An aspartate on a helix sits amid an acidic surface, flanked by alanine, tyrosine and isoleucine side chains. That surface belongs to the target, a bacterial DNA-binding protein of the MmcQ/YjbR family, and the binder is a nanobody.

Target sequence: MQKKSLDKFLLSKPCSKKEFPFGEEITVFKVKNKMFALYWIEEGLIRINLKCDPNDALAYREIYSSVIEGYHMNKKYWNTIILDKSIDNKIIKEMINESYNLVVEKLTKKQKEEIKLNKC

Starting nanobody: EVQLVESGGGVVQPGGSLRLSCAASGSSISDRKTYWYRQAAGIERELIATIFLANPIYYVDSVKGRFTISRDNSENTMYLQMNSLRAEDTGLYYCAARRNSYFSAKDYWGQGTLVTVSS

This is the structural model for those sequences.
């Protein structure tokens, strides 16, 4: 998946905001000030950190060699995905949706309602 | 909302086979991750198999090659085929489902079906 398409999809999540808290090399996406994705380019490939259910995280790492322990993140709840074209874009999008949903699930009831009404 | 009902548990000899069913009602399971778990007495519930939304399948090592998870979307039913059963497979077997939606990430569970493997 190319960077332009990836950014468009990440920003399509309700109330998603793109930020650069660590400088331009790392692109961060948040919902209600909570990070649900971040990516950087290393060796010409996008690497993206996504939140994941711990059991699903272990399963994905076993199924896909391009899915590894979350770099500089809690490894129980985060994966790093190397976008080397070995994983179908449909699956990458689903992993992004999973990460977004896990972050939103932990928000307050008021915050969830605000997102539903597009009040970011 | 999804309601899940497991069936097909029973008593079987070591080396035998059972097929568990997980019938869903209320809504379709075709857009959900689906799981089988088991729980032996005195032990925490253990994941044994997963069907992910884009259809990769995962098995834990202890059941790999012996168990097969599948899904029939036309019958709104998930299955667990269990072959070469062992005494340590004895336990209460649960199915679960999760919709990947940003406002509906709740897990749905069945009540369980008992599998006893004894000689």
């Amino acid at each position: 998946m190319q960077k332009k398409s990836l950014d468009k999809f990440l920003l399509s999540k309700p109330c998603s905001k793109k930020e650069f808290p660590f400088g331009e090399e790392i692109t961060v996406f948040k919902v209600k000030n909570k990070m649900f994705a971040l990516y950087w380019i290393e060796e010409g490939l996008i690497r993206i950190n996504l939140k994941c259910d711990p059991n699903d995280a272990l399963a994905y790492r076993e199924i896909y060699s391009s899915v590894i322990e979350g770099y500089h993140m809690n490894k129980k709840y985060w994966n790093t995905i190397i976008l080397d074209k070995s994983i179908d874009n449909k699956i990458i999008k689903e992993m992004i949706n999973e990460s977004y949903n896990l972050v939103v699930e932990k928000l307050t009831k008021k915050q969830k309602e605000e997102i539903k009404l597009n009040k970011c | 909302e999804v309601q899940l009902v497991e069936s097909g548990g029973g008593v079987v000899q070591p080396g035998g086979s059972l097929r568990l069913s997980c019938a869903a009602s209320g809504s379709s399971i075709s857009d959900r991750k689906t799981y089988w778990y088991r729980q032996a007495a005195g032990i925490e519930r253990e994941l044994i198999a997963t069907i992910f939304l884009a259809n990769p399948i995962y098995y834990v090592d202890s059941v790999k090659g012996r168990f097969t998870i599948s899904r029939d979307n036309s019958e709104n039913t998930m299955y667990l085929q269990m072959n070469s059963l062992r005494a340590e497979d004895t336990g209460l077997y649960y199915c679960a489902a999760r919709r990947n939606s940003y406002f509906s990430a709740k897990d749905y569970w069945g009540q369980g079906t008992l599998v006893t493997v004894s000689s």

All structures and outcomes here are computed predictions, not measurements. Each chain is numbered sequentially, without an antibody scheme. Every round edits the nanobody, working from the best design so far, and only improvements are carried forward.

Problem 1. With proline in place of Lys33 and leucine in place of Tyr35, is binding tightened or loosened?

Solution. Loosened, by the look of the prediction. In CDR1, Lys33 forms salt bridges with the target's Asp56, the helical aspartate, and Glu98, while Tyr35 grazes that aspartate. The variant cannot be placed reliably. Losing a positive charge between acids is a plausible cause, though either edit could also disturb the fold.

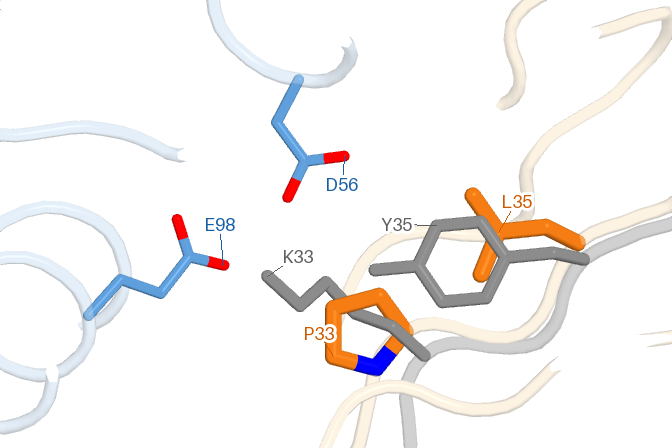
Proline in place of Lys33 and leucine in place of Tyr35, with old side chains gray, new ones orange, and target Asp56 and Glu98 blue. These views use one predicted model apiece and draw its polar contacts as dashes; some don't hold up in repeat predictions, and the text doesn't count them.

Problem 2. Could histidine in place of Ala105 weaken the interaction?

Solution. Unlikely; predicted binding stays similar. This CDR3 alanine only brushes target Glu105, whereas histidine rests against target Leu102 and Glu105. There is room for a larger side chain, but this one brings no evident gain.

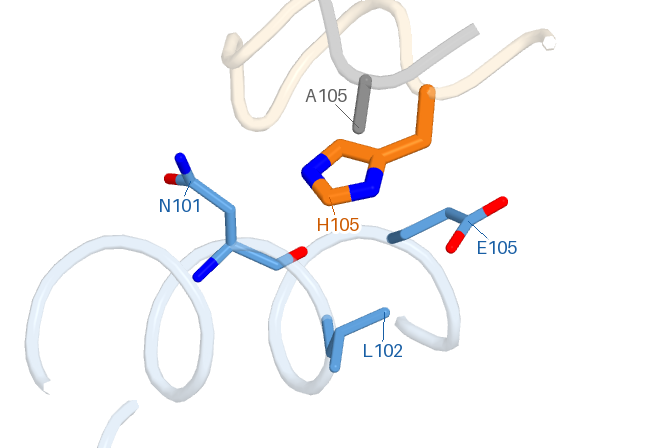
Histidine in place of Ala105, beside target Asn101, Leu102 and Glu105.

Problem 3. In what direction, if any, would lysine in place of Arg98 and serine in place of Asn100 move binding?

Solution. Modelled binding stays about level. In CDR3, Arg98 pairs with target Asp53, and Asn100 hydrogen-bonds to target Glu94 and Asn101. Neither replacement holds a lasting contact, but a new salt bridge from binder Arg99 to target Glu105 may compensate.

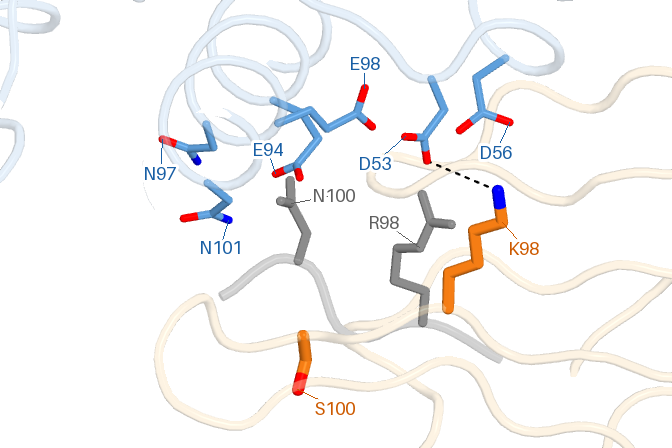
Lysine in place of Arg98 and serine in place of Asn100, near target Asp53, Glu94 and Asn101.

Problem 4. How does a variant with arginine in place of both Lys33 and Asn100 fare?

Solution. It fares worse in the prediction, with no dependable binding position. The original residues both meet target Glu98. Arginine suits that acid in charge, so its bulk may be the trouble, at either position.

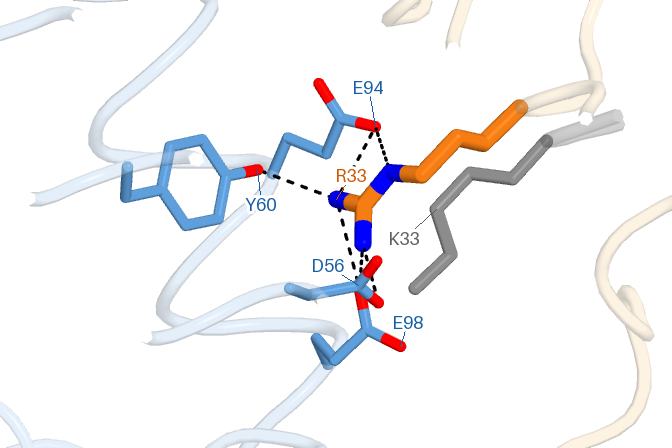
Arginine in place of Lys33, near target Asp56, Tyr60, Glu94 and Glu98.

Problem 5. Would lysine in place of Leu53 and tyrosine in place of Asn100 make binding weaker or stronger?

Solution. Much weaker, the model predicts. Leu53 in CDR2 and Asn100 both contact target Glu94, and the variant's placement is uncertain. Together with rounds 3 and 4, this hints that binder position 100 accepts small residues more readily than large ones.

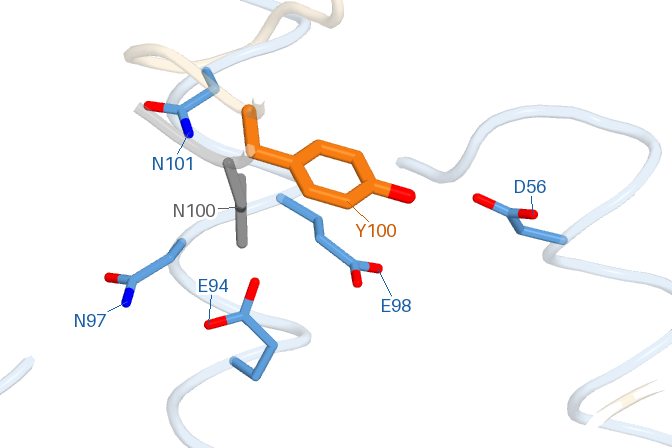
Tyrosine in place of Asn100, overlaid on the earlier design's pose near target Glu94, Glu98 and Asn101.

Problem 6. With glutamine in place of Leu53 and tryptophan in place of Tyr58, is binding tightened or loosened?

Solution. Seemingly neither, as computed. Glutamine stays against target Glu94 and adds a backbone hydrogen bond. Tryptophan, also in CDR2, retains tyrosine's contacts with target Ala59 and Glu62, hydrogen-bonds to the latter and reaches target Ile63. Extra contacts need not improve a design.

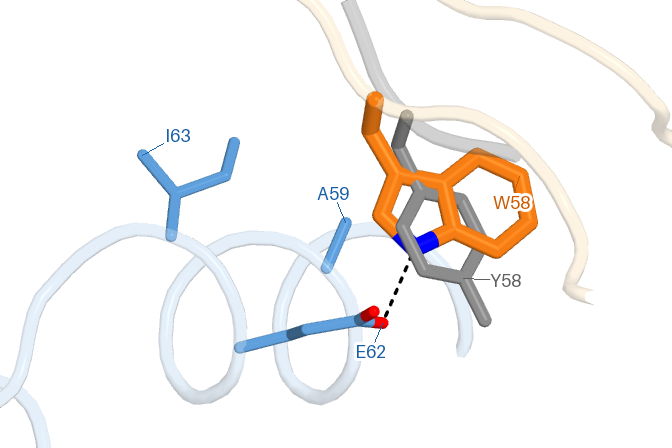
Tryptophan in place of Tyr58, beside target Ala59, Glu62 and Ile63.

Problem 7. Could leucine in place of both Tyr102 and Phe103 weaken the interaction?

Solution. Unlikely; it is expected to stay similar. In CDR3, position 102 trades target Tyr100 and Asn101 for Pro14. Position 103 keeps target Lys116 and exchanges Lys112 for the hydrophobic Val104 and Ile115. Gains and losses may cancel.

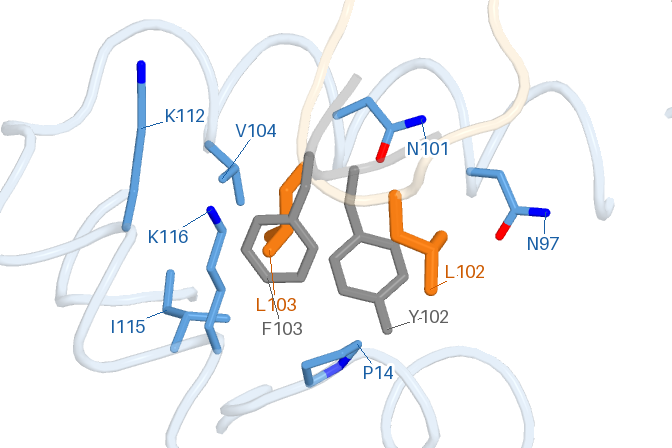
Leucine in place of Tyr102 and Phe103, near target Pro14, Val104, Ile115 and Lys116.

Problem 8. Which way, if any, would isoleucine in place of Phe52 and leucine in place of Ile57 move binding?

Solution. Sharply downward in the prediction, leaving no trustworthy pose. The Phe52 ring in CDR2 spans target Asp56, Ala59, Tyr60 and Ile63, while Ile57 hardly reaches the target. The missing ring is therefore the likelier cause.

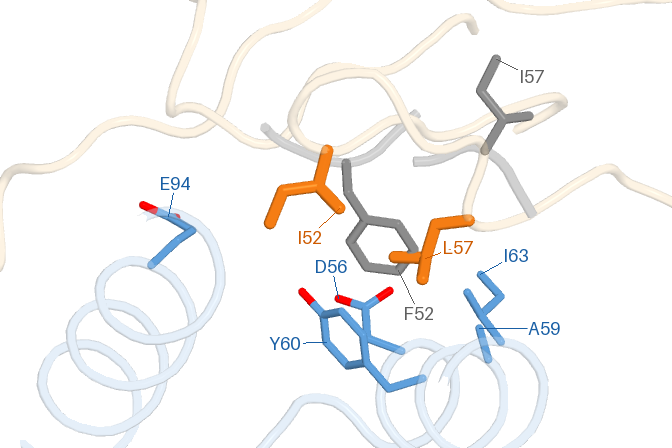
Isoleucine in place of Phe52 and leucine in place of Ile57, near target Asp56, Ala59, Tyr60 and Ile63.

Problem 9. How does the design fare with glutamine in place of Leu53 and leucine in place of Arg98?

Solution. Far worse, as modelled, with no clear placement. This glutamine is tolerated in round 6, so suspicion falls on leucine, which cannot form arginine's salt bridge to target Asp53. Lysine, tolerated in round 3, at least preserves the charge.

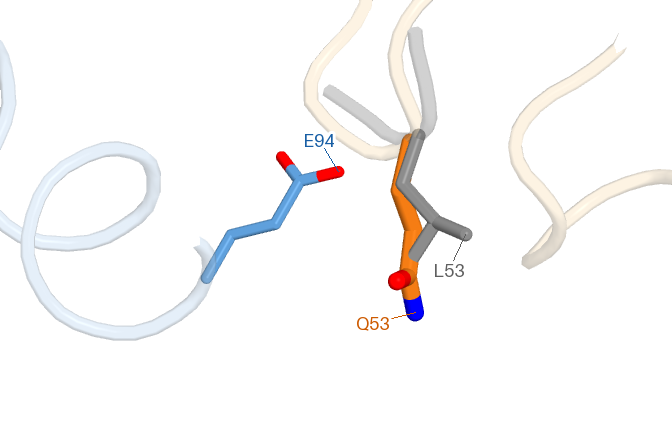
Glutamine in place of Leu53, beside target Glu94.

Problem 10. Would asparagine in place of Ser101 make binding weaker or stronger?

Solution. Probably neither; predicted binding is roughly equal. Either residue at this CDR3 position only skims target Asn101, so the swap changes little.

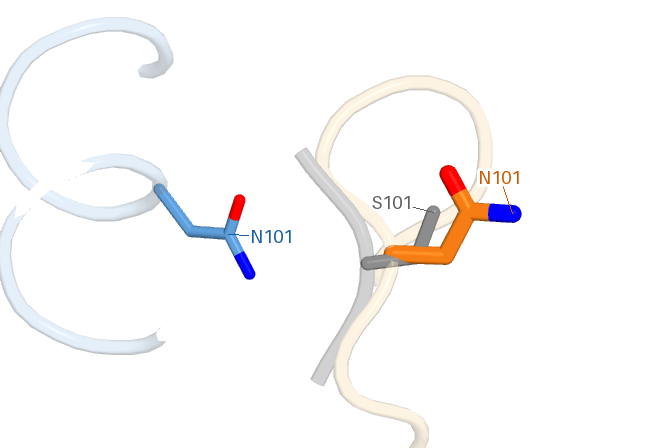
Asparagine in place of binder Ser101, beside target Asn101.

Problem 11. With isoleucine in place of Phe52 and asparagine in place of Arg98, is binding tightened or loosened?

Solution. Greatly loosened, by the prediction. Both the ring on the target helix and the charge facing target Asp53 are gone, and no convincing complex emerges. This echoes rounds 8 and 9 without separating the edits.

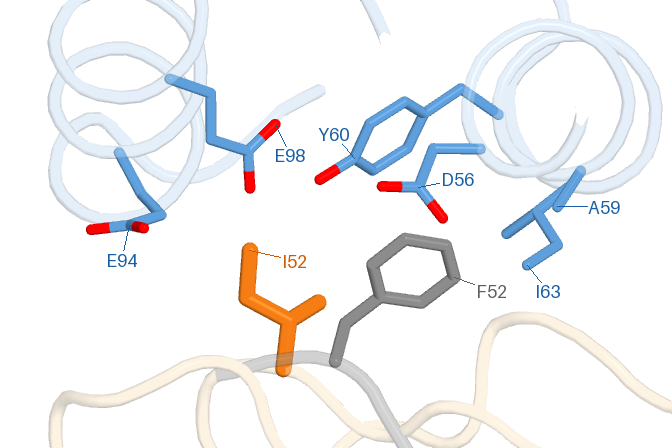
Isoleucine in place of Phe52, near target Asp56, Ala59, Tyr60 and Ile63.

Problem 12. Could glutamate in place of Tyr58 and histidine in place of Tyr102 weaken the interaction?

Solution. Yes, a large weakening is predicted, and the new contacts cannot be assigned. Glutamate puts an acid where tyrosine meets target Glu62, suggesting repulsion. Histidine may also upset the packing against target Tyr100 and Asn101.

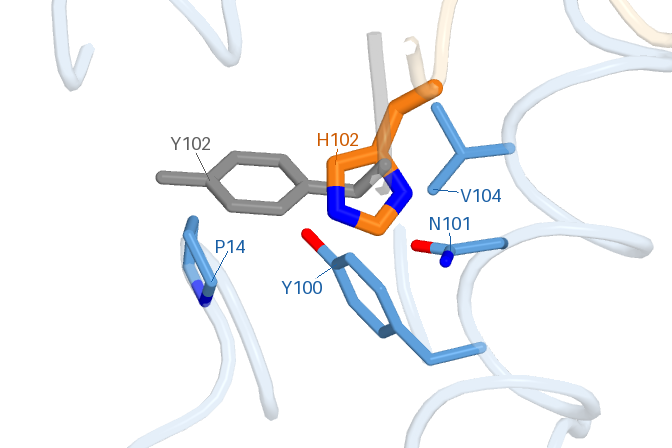
Histidine in place of Tyr102, overlaid on the earlier design's pose near target Pro14, Tyr100 and Asn101.

Problem 13. In what direction, if any, would phenylalanine in place of Tyr58 move binding?

Solution. Computed binding stays about where it is. The ring still lies against target Ala59 and Glu62, so tyrosine's hydroxyl appears dispensable.

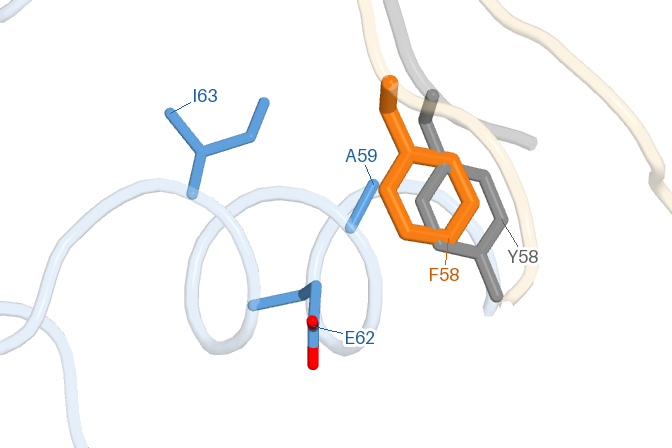
Phenylalanine in place of Tyr58, beside target Ala59, Glu62 and Ile63.

Problem 14. How does the design fare with serine in place of Pro56 and isoleucine in place of Ala105?

Solution. It fares better in the prediction, and both edits carry forward. Serine in CDR2 keeps proline's contact with target Ile63 and hydrogen-bonds to target Tyr64. Isoleucine settles against target Asn101 and Leu102, plausibly burying surface that alanine cannot reach. Binder Asp61 also no longer sits near the like-charged target Glu62. Neither edit can take sole credit.

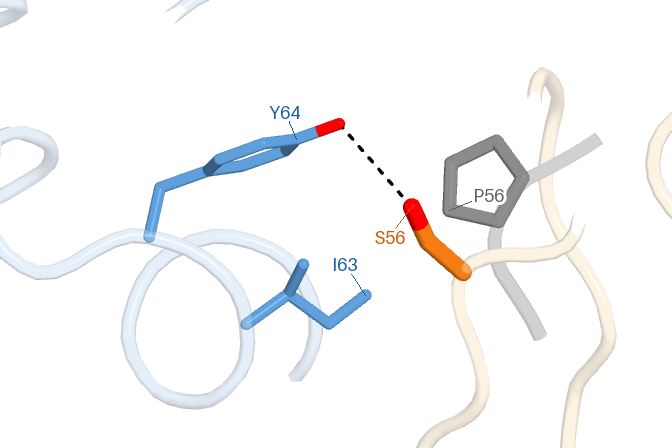
Serine in place of Pro56, beside target Ile63 and Tyr64.

Problem 15. Would valine in place of Ser56 make binding weaker or stronger?

Solution. Stronger, the model predicts, making this the best design so far. The hydrogen bond to target Tyr64 disappears, contact with target Ile63 remains, and binder Ile105 now also touches target Glu98. A nonpolar side chain probably suits the target's isoleucine better than a hydroxyl does.

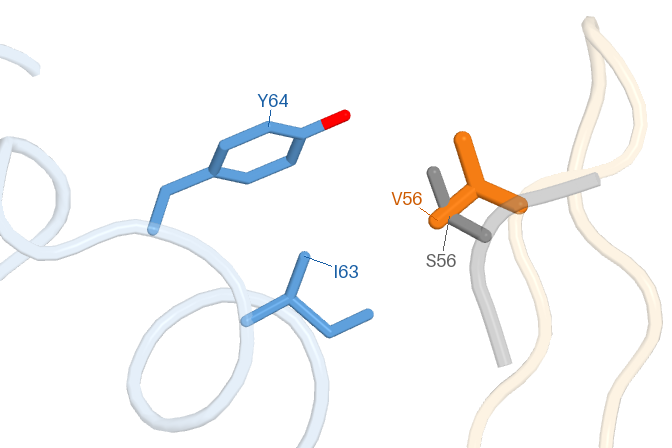
Valine in place of Ser56, beside target Ile63 and Tyr64.

Problem 16. With proline in place of Val56 and leucine in place of Phe103, is binding tightened or loosened?

Solution. Tightened, by the look of the model, and both edits are kept. Proline, like valine, lies against target Ile63. Leucine retains phenylalanine's current contacts with target Pro14, Ile115 and Lys116, adds target Tyr100 and Val104, and gains a backbone hydrogen bond to target Asn101. It may fit this largely hydrophobic patch more snugly, although it is never tested alone and its pairing in round 7 is neutral.

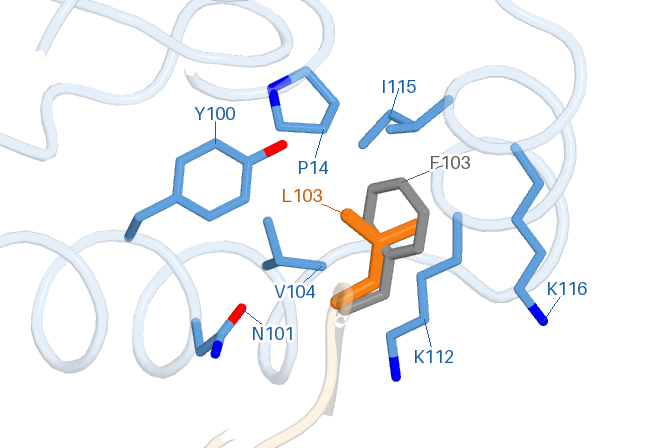
Leucine in place of Phe103, among target Pro14, Tyr100, Asn101, Val104, Ile115 and Lys116.

Problem 17. Could leucine in place of Tyr58 weaken the interaction?

Solution. Yes, predicted binding falls steeply. Leucine still touches target Ala59 and Glu62, and changes elsewhere are modest, so the contacts do not explain the drop. A flat ring may cover the helix better.

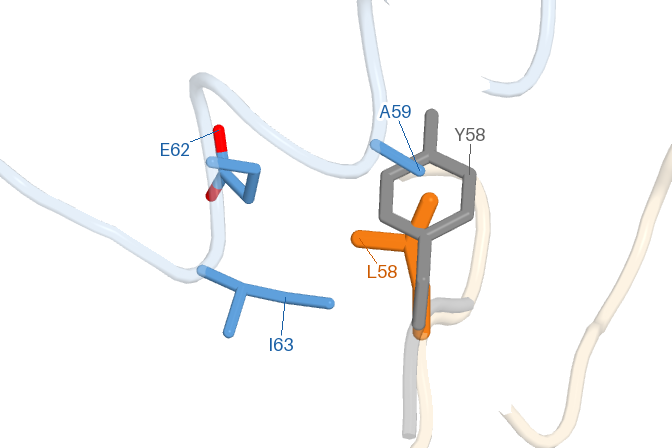
Leucine in place of Tyr58, beside target Ala59, Glu62 and Ile63.

Problem 18. Which way, if any, would lysine in place of Tyr58 move binding?

Solution. Downward, as computed, so tyrosine stays. Lysine keeps contact with target Ala59 and forms a salt bridge with target Glu62, but binder Lys64 loses its own bridge to that acid. The ring seems to be given up for no net gain in charge pairing.

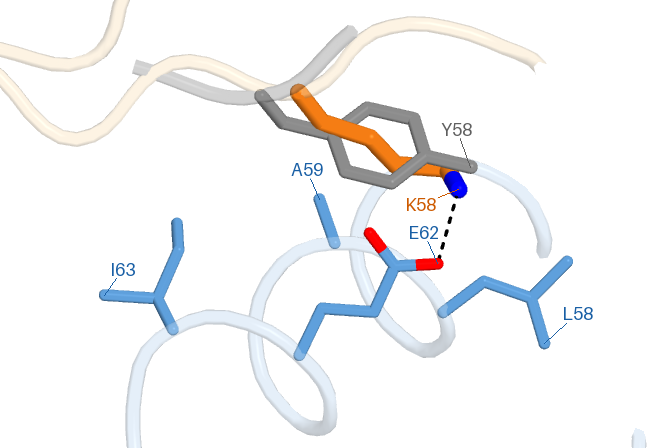
Lysine in place of Tyr58, beside target Ala59, Glu62 and Ile63.

The best design overall comes from round 16 and is predicted to bind far better than the start. With Pro56 restored, it differs only by leucine in place of Phe103 and isoleucine in place of Ala105.

Final nanobody: EVQLVESGGGVVQPGGSLRLSCAASGSSISDRKTYWYRQAAGIERELIATIFLANPIYYVDSVKGRFTISRDNSENTMYLQMNSLRAEDTGLYYCAARRNSYLSIKDYWGQGTLVTVSS

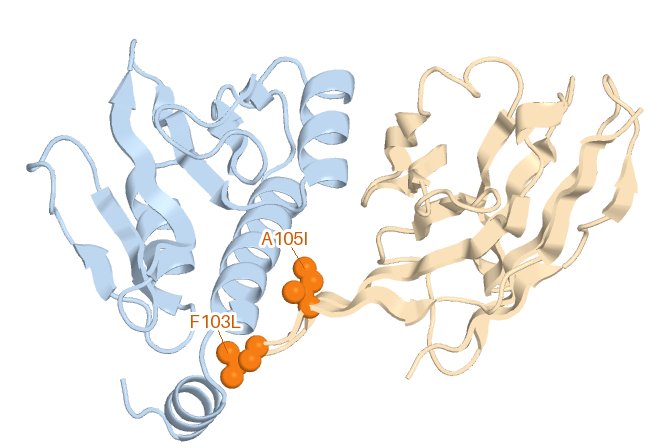
The final complex, with the target pale blue, the binder pale orange, and binder Leu103 and Ile105 as orange spheres.

Against this target, the predictions favor aliphatic side chains in CDR3: Leu103 against target Pro14, Val104 and Ile115, together with Ile105 against target Leu102. In CDR2 they favor an aromatic ring at position 58, probably another at 52, and nonpolar proline or valine at 56, all along the target helix bearing Ala59 and Ile63. Paired edits suggest keeping Lys33 and a positive charge at 98 opposite the target's Asp53, Asp56 and Glu98 cluster, with a small polar residue at binder position 100. The predictions argue against nonaromatic residues at 58 and, less directly, against removing the ring at 52, neutralizing 33 or 98, or crowding 100.